The target is a DUF1905 domain-containing protein from Gammaproteobacteria.

Target sequence: MSKQETYTCRIIKEGNLTAIPVPFDPKAVFGKVRAPVVVKLNDYEYRSTISSMKGKIFVPFRKSHLEASSVDVDNDVEITLVFDDAPREIEIPAVLAERLAETDAGLSKWETLSYSHKKEYAIAINDAKKEETRLRRLNKIVIELS

Starting minibinder: SEEEEELEERIEELLSMIDFLDDQMQDIIDEADAADVEELSEPEAEQYRALRREARRIDAELKEVEAALARVRQ

Modelled complex:
């Protein structure tokens, strides 16, 4: 059974940060201070990582997730955090892999990218809401990796 | 070993910092997408680039810590 914790909280909004507070000790519950988790709320889930900054423990809650979950930030919400023991690797988007396979060097170049670089590219493609936007971003990335 | 564990914890910390910065970068993109705007304003673009520069700096530190861990494990 996966380690998890369920609780009720109010979403934090401070400046440009929107976050879910973590009112327990992640080391005690998950064995890690900055534990990778699946965040579950309102029949929606996403992967994230517990962060600690200025004595506060929280999980980032991007606007796209806020919108997709239909959370009302002015009300309490029930949160479940499930420990995510999956490898911390960035999966290449399938459409990008297909395009790069058409060049001998492209897939090798993806493998040389840093963690943050891979993550930026993957999210740009995967989170595009319009197919036209996704294709435009994909084409630009293919050119940059060619 | 104790040194090995400290380096492994540092790697997790650096990855978490990158994830946090990337989330802030993607919030900027999400806001533009929600407004159906194809290009960021110059202040938004500068903020995005600043976050990206910091994430890439942390990537460099991550590589250094990973190299140190490899040496300890030899």
């Amino acid at each position: 059974m996966s380690k998890q914790e369920t609780y009720t909280c109010r979403i934090i909004k401070e400046g440009n940060l929107t976050a879910i507070p973590v009112p327990f000790d992640p080391k005690a519950v998950f064995g890690k201070v900055r534990a990778p988790v699946v965040v579950k709320l309102n029949d929606y889930e996403y992967r994230s990582t517990i962060s600690s900054m200025k004595g506060k423990i929280f999980v980032p809650f991007r606007k796209s997730h806020l919108e997709a979950s239909s959370v009302d930030v002015d009300n309490d919400v029930e949160i479940t955090l499930v420990f995510d023991d999956a490898p911390r690797e960035i999966e290449i988007p399938a459409v990008l892999a297909e395009r790069l396979a058409e060049t001998d060097a492209g897939l090798s170049k993806w493998e040389t990218l840093s963690y943050s670089h891979k993550k930026e590219y993957a999210i740009a493609i995967n989170d595009a809401k319009k197919e036209e936007t996704r294709l435009r971003r994909l084409n630009k990335i293919v050119i940059e990796l060619s | 070993s104790e040194e090995e564990e400290e380096l492994e914890e540092r790697i997790e910390e650096l990855l978490s910092m990158i994830d946090f910065l990337d989330d802030q970068m993607q919030d900027i993109i999400d806001e533009a997408d929600a407004a159906d705007v194809e290009e960021l304003s110059e202040p938004e673009a500068e903020q995005y680039r600043a976050l990206r520069r910091e994430a890439r700096r942390i990537d460099a530190e991550l590589k250094e810590v990973e190299a140190a861990l490899a040496r300890v494990r030899q």

All structures and outcomes here are computed predictions about the interface, not measurements.

Q: Are aspartate in place of the binder's Ser16 and asparagine in place of its Arg56 likely to strengthen binding?

A: No, they probably weaken it. Ser16 rests against the target's Arg34, while Arg56 hydrogen-bonds to the target's Ser116, lies against His117 and forms a salt bridge with Glu120. The variant cannot be placed reliably, but short, neutral asparagine seems a poor substitute for arginine.

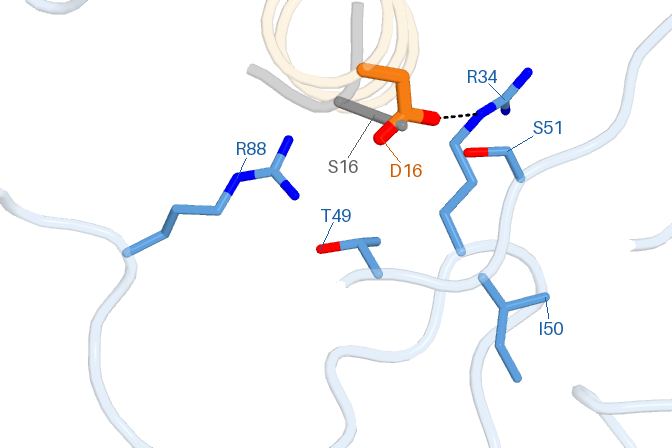
Aspartate in place of Ser16 near target Arg34, Thr49 and Arg88, with old side chains gray, new ones orange and target residues blue. Only one of the repeated predictions is pictured each time, with dashes for its possible hydrogen bonds; the discussion ignores those that don't recur across predictions.

Q: Which is predicted to bind more tightly, the working design or a variant with isoleucine in place of Asp33 and glutamine in place of Arg56?

A: The working design. Both mutations remove charges that pair with the target, Asp33 with its Arg137 and Arg56 with its Glu120. The variant's position is uncertain, so new contacts are unknown.

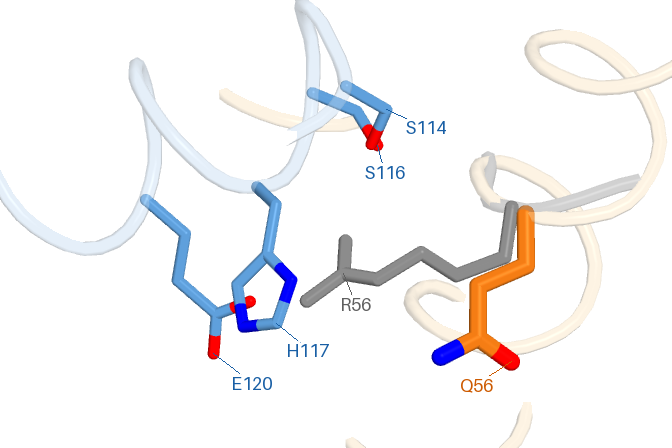
Glutamine in place of Arg56, overlaid on the earlier pose, near target Ser116, His117 and Glu120.

Q: Good or bad for binding: serine in place of both Phe20 and Arg56?

A: Very bad, by prediction. Phe20 covers the target's Leu17, Met53 and Phe58, a greasy patch that serine is probably too small and polar to fill. Arg56's charge goes too, and no dependable binding arrangement emerges.

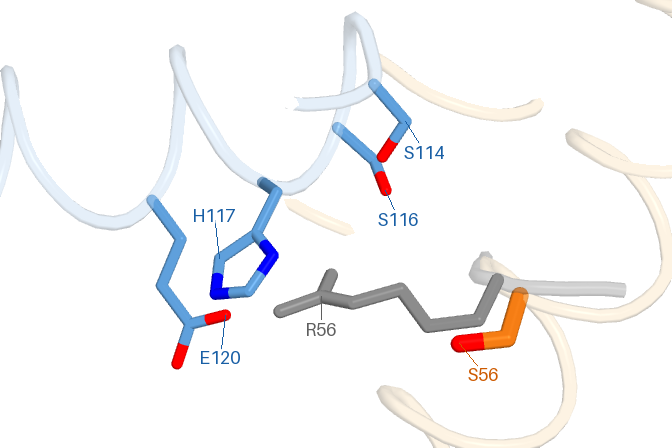
Serine in place of Arg56, overlaid on the earlier pose, near target Ser116, His117 and Glu120.

Q: Are asparagine in place of Glu12, aspartate in place of Ser16 and valine in place of Asp22 likely to strengthen binding?

A: Yes, the predicted gain is large, and this becomes the working design. Position 12 trades a salt bridge with the target's Lys32 for a backbone hydrogen bond to Arg88. Asp16 engages the target's Thr49 and Arg88. Val22 keeps contact with the target's Lys119 and adds Glu120, where an acid may have been unwelcome. The credit is shared, but Asp16's presence suggests that losing Arg56 drove the first step's result.

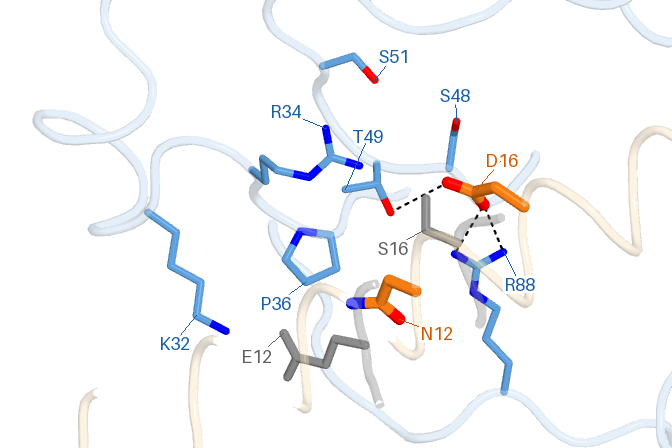
Aspartate in place of Ser16 and asparagine in place of Glu12, near target Lys32, Arg34, Thr49 and Arg88.

Q: How does a variant with aspartate in place of Gln26 and arginine in place of Glu38 compare with the working design?

A: The variant is predicted to bind more tightly, and both mutations are kept. Position 26 still touches the target's Ile123, though its new charge sits near Asp127. Loop residue 38, previously without a steady partner, pairs with the target's Glu132 while approaching Arg136. New salt bridges, including binder Arg52 to target Glu120, may outweigh those repulsions.

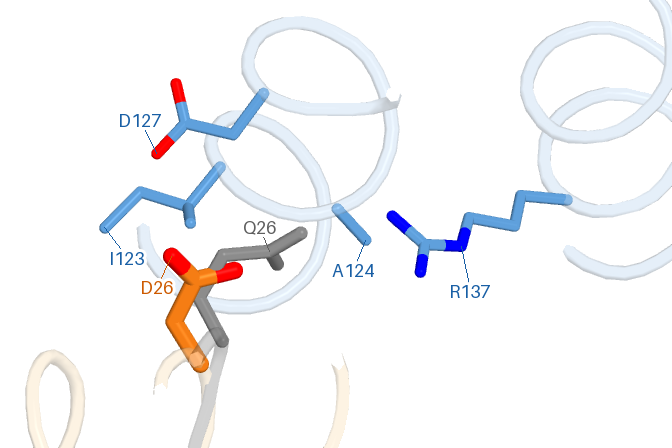
Aspartate in place of Gln26, near target Ile123, Asp127 and Arg137.

Q: Would phenylalanine in place of Tyr48 and valine in place of Ala55 be good or bad for binding?

A: Bad, in the prediction. On the second helix, Tyr48 hydrogen-bonds to the target's Glu120; phenylalanine lacks the hydroxyl and loses the contact. Position 55 only grazes the target's Ser116 either way, making the hydroxyl the likelier explanation.

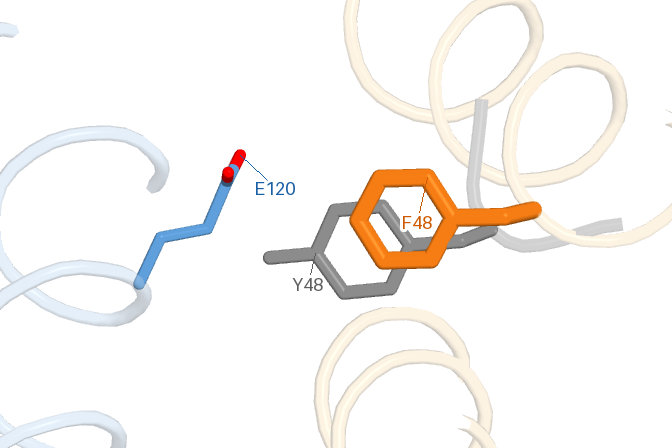
Phenylalanine in place of Tyr48, beside target Glu120.

Q: Should isoleucine in place of Glu9, valine in place of Leu15 and glutamine in place of Arg56 strengthen binding?

A: No, they probably weaken it greatly. Position 9 loses only a faint contact, and Val15 still meets the target's Arg88 and Tyr115. Gln56, however, merely brushes the target's Ser116 and His117 and has no salt bridge to Glu120. Arg56 again looks important, though it is never changed alone.

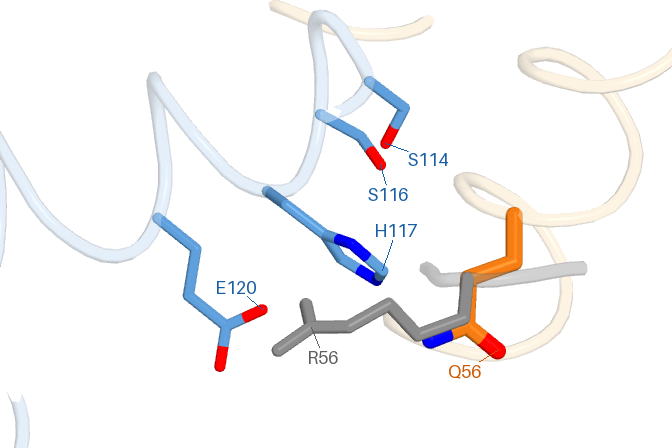
Glutamine in place of Arg56, near target Ser116, His117 and Glu120.

Q: Which should bind more tightly, the working design or a variant with tyrosine in place of Phe20 and lysine in place of Arg52?

A: Neither; their predictions look equivalent, and the working design stays. Either ring at position 20 lies against the target's Arg62, and either base at 52 pairs with its Glu120. Preserving the chemistry apparently preserves the contacts.

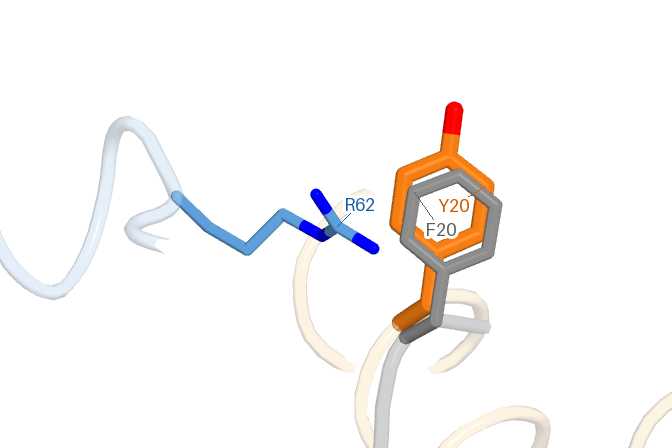
Tyrosine in place of Phe20, beside target Arg62.

Q: Good or bad for binding: lysine in place of Glu9 and glutamate in place of Asp30?

A: Good, as modelled, and both are carried forward. Lys9 has no steady partner. Asp30 pairs with the target's Lys129 but crowds its Asp127, whereas Glu30 only skims both. Meanwhile binder Asn12, Leu15 and Asp16 settle against the target's Arg34, with Asp16 leaving Thr49 and Arg88. Eased repulsion or this rearrangement may help; the direct contacts explain little.

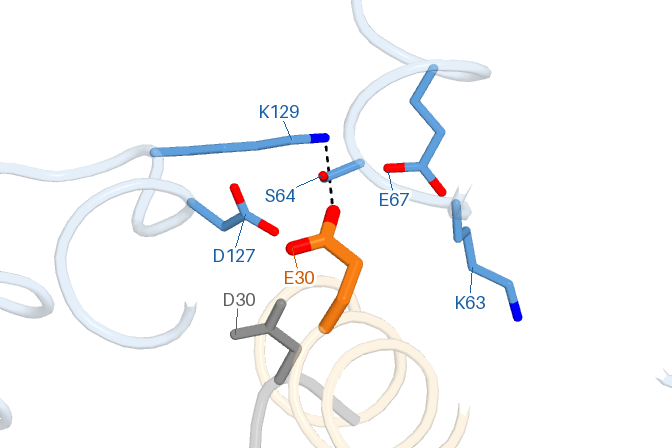
Glutamate in place of Asp30, near target Ser64, Asp127 and Lys129.

Q: Are serine in place of Asp16 and glutamine in place of Asp26 likely to strengthen binding?

A: No, a large loss is predicted. Asp16 now bridges to the target's Arg34 and hydrogen-bonds to Ser51 and the Ser52 backbone; serine only touches Ser51. Gln26 escapes the target's Asp127 but gives up a salt bridge to its Arg62. Acids seem to suit these arginines.

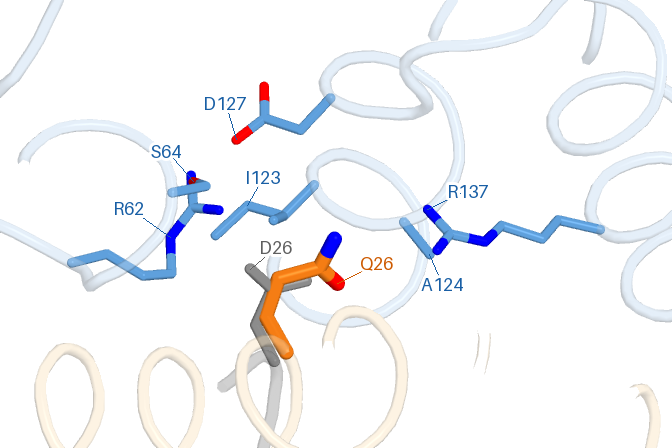
Glutamine in place of Asp26, near target Arg62, Ile123 and Asp127.

Q: Compare the working design with a variant carrying isoleucine in place of both Leu15 and Asp27: which binds more tightly?

A: The working design, by a wide predicted margin. Isoleucine cannot make Asp27's hydrogen bond to the backbone of the target's Lys63. Ile15 keeps the target's Tyr115 but exchanges Arg34 for Arg88, and binder Asp16 also leaves Arg34. Either disruption could matter.

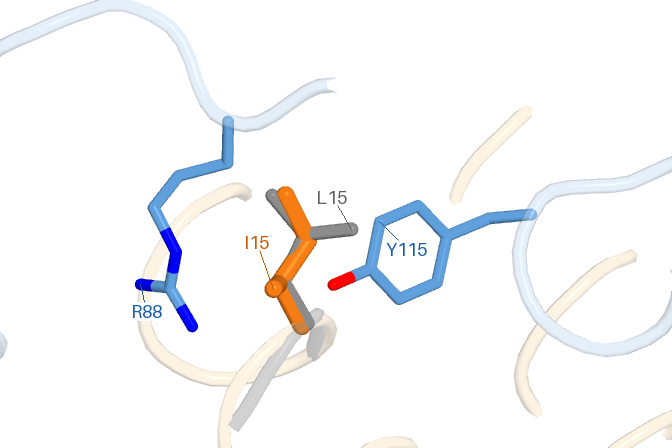
Isoleucine in place of Leu15 near target Arg88 and Tyr115, with the old binder overlaid on the new pose.

Q: Are serine in place of Asp16 and glutamate in place of Arg38 good or bad for binding?

A: Very bad, according to the prediction. Ser16 hydrogen-bonds to the target's Arg34 and Ser52 backbone but cannot form Asp16's salt bridge. Glu38 touches nothing steadily, while Arg38 now merely sits near the target's like-charged Arg136. The lost charge at 16 is the clearer suspect.

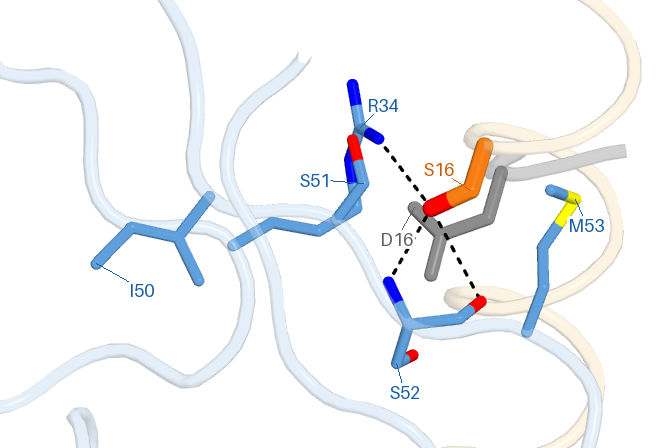
Serine in place of Asp16, near target Arg34, Ser51 and Ser52.

Q: Are alanine in place of Val22 and tyrosine in place of Asp23 likely to tighten binding?

A: No, they probably loosen it. Val22 nestles among the target's Ser116, Lys119 and Glu120, where the smaller alanine makes little contact. Tyr23 spreads over the target's Pro60, Arg62 and Ile123 but forfeits Asp23's salt bridges to Arg62 and Lys119. The added surface apparently does not compensate.

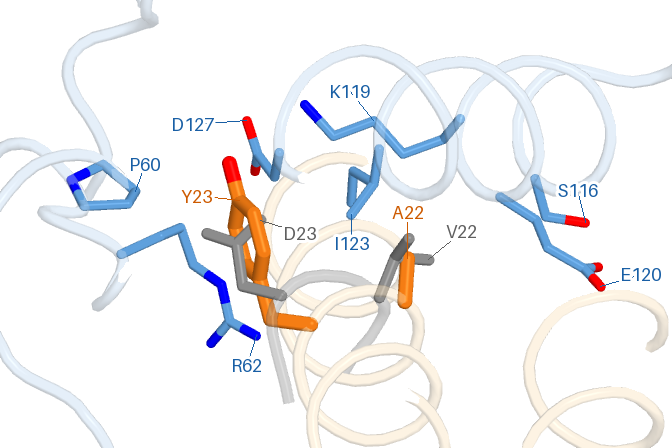
Tyrosine in place of Asp23 and alanine in place of Val22, near target Arg62, Lys119 and Ile123.

Q: Which is the tighter binder, the working design or a variant with asparagine in place of Val22, glutamine in place of Asp26 and aspartate in place of Glu30?

A: The working design is expected to be. Asn22 hydrogen-bonds to the backbone of the target's Ser116 but leaves Glu120, and Gln26 again lacks the salt bridge to target Arg62. Asp30 gains one with the target's Arg137, seemingly not enough.

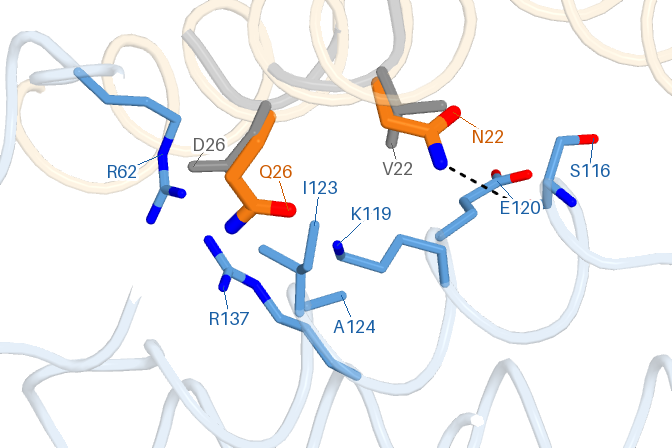
Glutamine in place of Asp26 and asparagine in place of Val22, near target Arg62, Ser116 and Lys119.

Q: Good or bad for binding: tyrosine in place of Leu15, asparagine in place of Asp23 and aspartate in place of Glu66?

A: Predicted to be bad. Tyr15 moves from the target's Arg34 to Arg88, hydrogen-bonding to its backbone. Neutral Asn23 loses the salt bridges to target Arg62 and Lys119. Asp66, shorter than glutamate, no longer reaches the target's Arg88. Any of these could contribute.

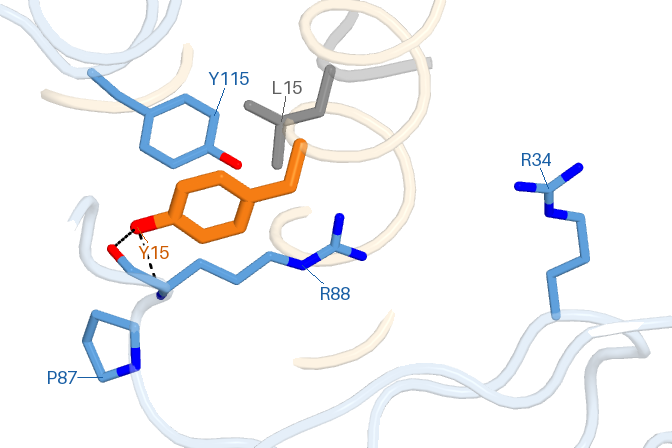
Tyrosine in place of Leu15, near target Arg34, Arg88 and Tyr115.

Q: Are glutamate in place of Val22 and aspartate in place of Arg38 likely to strengthen binding?

A: No, they probably weaken it sharply. Glu22 swaps valine's close fit for a hydrogen bond to the target's Ser116, and Asp38 finds no partner. The binder shifts, pulling its Leu15 and Ile18 off the target's Tyr115. An acid so near the target's Glu120 may be the cause.

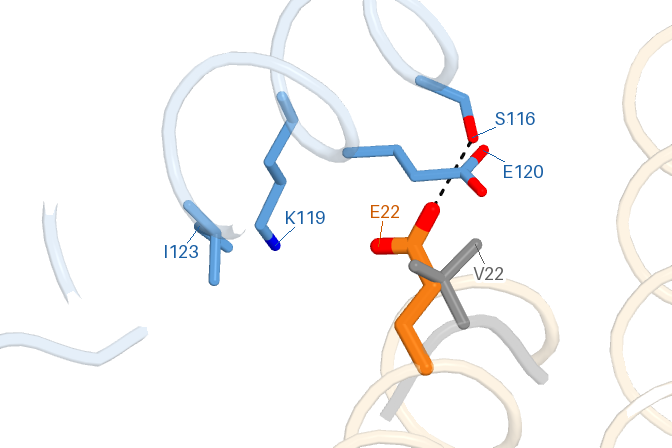
Glutamate in place of Val22, near target Ser116, Lys119 and Glu120.

Q: Does the working design bind more tightly than a variant with lysine in place of Leu15 and asparagine in place of Glu31?

A: Yes, far more tightly in the prediction. Lys15 leaves the target's Arg34 for Arg88, and binder Asp16 loses its hold on target Arg34 and Ser51. Asn31 still touches the target's Lys63, but without Glu31's salt bridge. Both mutations add net positive charge near basic target residues, plausibly a poor match.

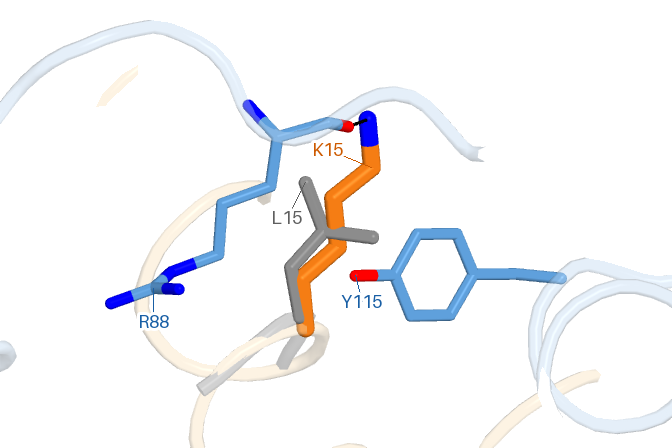
Lysine in place of Leu15 near target Arg88 and Tyr115, with the old binder overlaid on the new pose.

Q: Is it good or bad for binding to put glutamate in place of Asp19, proline in place of Phe20 and serine in place of Asp33?

A: Very bad, as computed. Asp19 engages the target's Arg34, Tyr115 and Lys119, Phe20 covers its Asn16, Leu17 and Met53, and Asp33 hydrogen-bonds to its Thr133. The variant has no trustworthy placement. Proline, which lacks a backbone amide hydrogen, may disrupt the first helix.

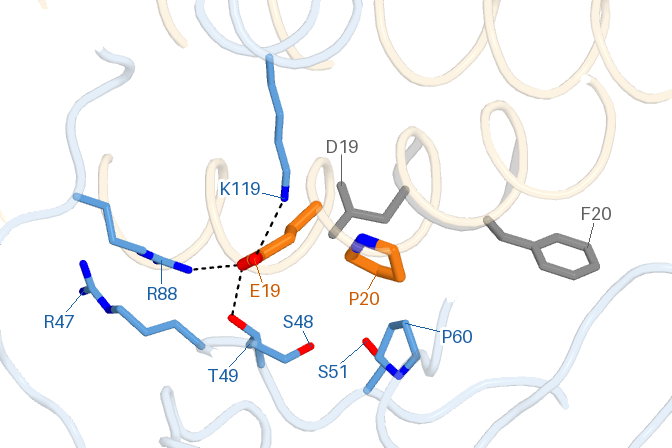
Glutamate in place of Asp19 and proline in place of Phe20, near target Thr49, Arg88 and Lys119.

The best design is the one from the ninth step, carrying Lys9, Asn12, Asp16, Val22, Asp26, Glu30 and Arg38. Its interface is confidently modelled, and its predicted binding is far better than the starting design's.

Final sequence: SEEEEELEKRINELLDMIDFLVDQMDDIIEEADAADVRELSEPEAEQYRALRREARRIDAELKEVEAALARVRQ

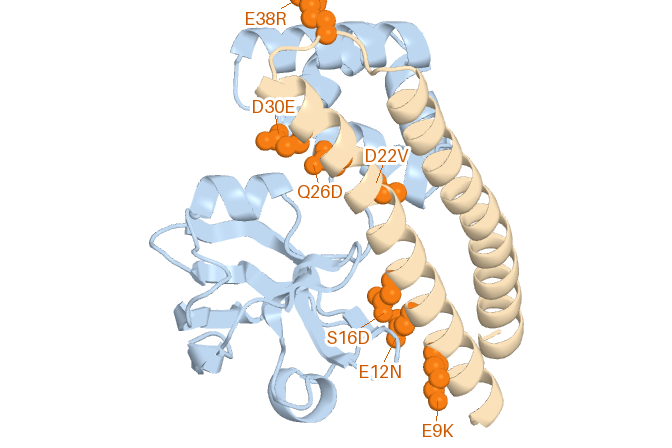
The final complex, with the target pale blue, the binder pale orange and side chains that differ from the start as orange spheres.

The predictions favor a first helix that presents acids to the target's basic residues: Asp16 and Asp19 to Arg34, Asp19 and Asp23 to Lys119, Asp23 and Asp26 to Arg62, and Glu31 to Lys63. Between them, they favor nonpolar side chains: Leu15 and Ile18 on the target's Tyr115, an aromatic ring at 20, and valine at 22. On the second helix, they favor Tyr48's hydroxyl, a base at 52 and Arg56 around the target's Glu120, with Asp59 hydrogen-bonding to its Ser114 and Ser116.

Since mutations always come in groups, individual assignments remain inferences. The predictions argue against replacing Arg56 or Leu15, neutralizing the paired acids, putting an acid at 22, or swapping the ring at 20 for serine or proline.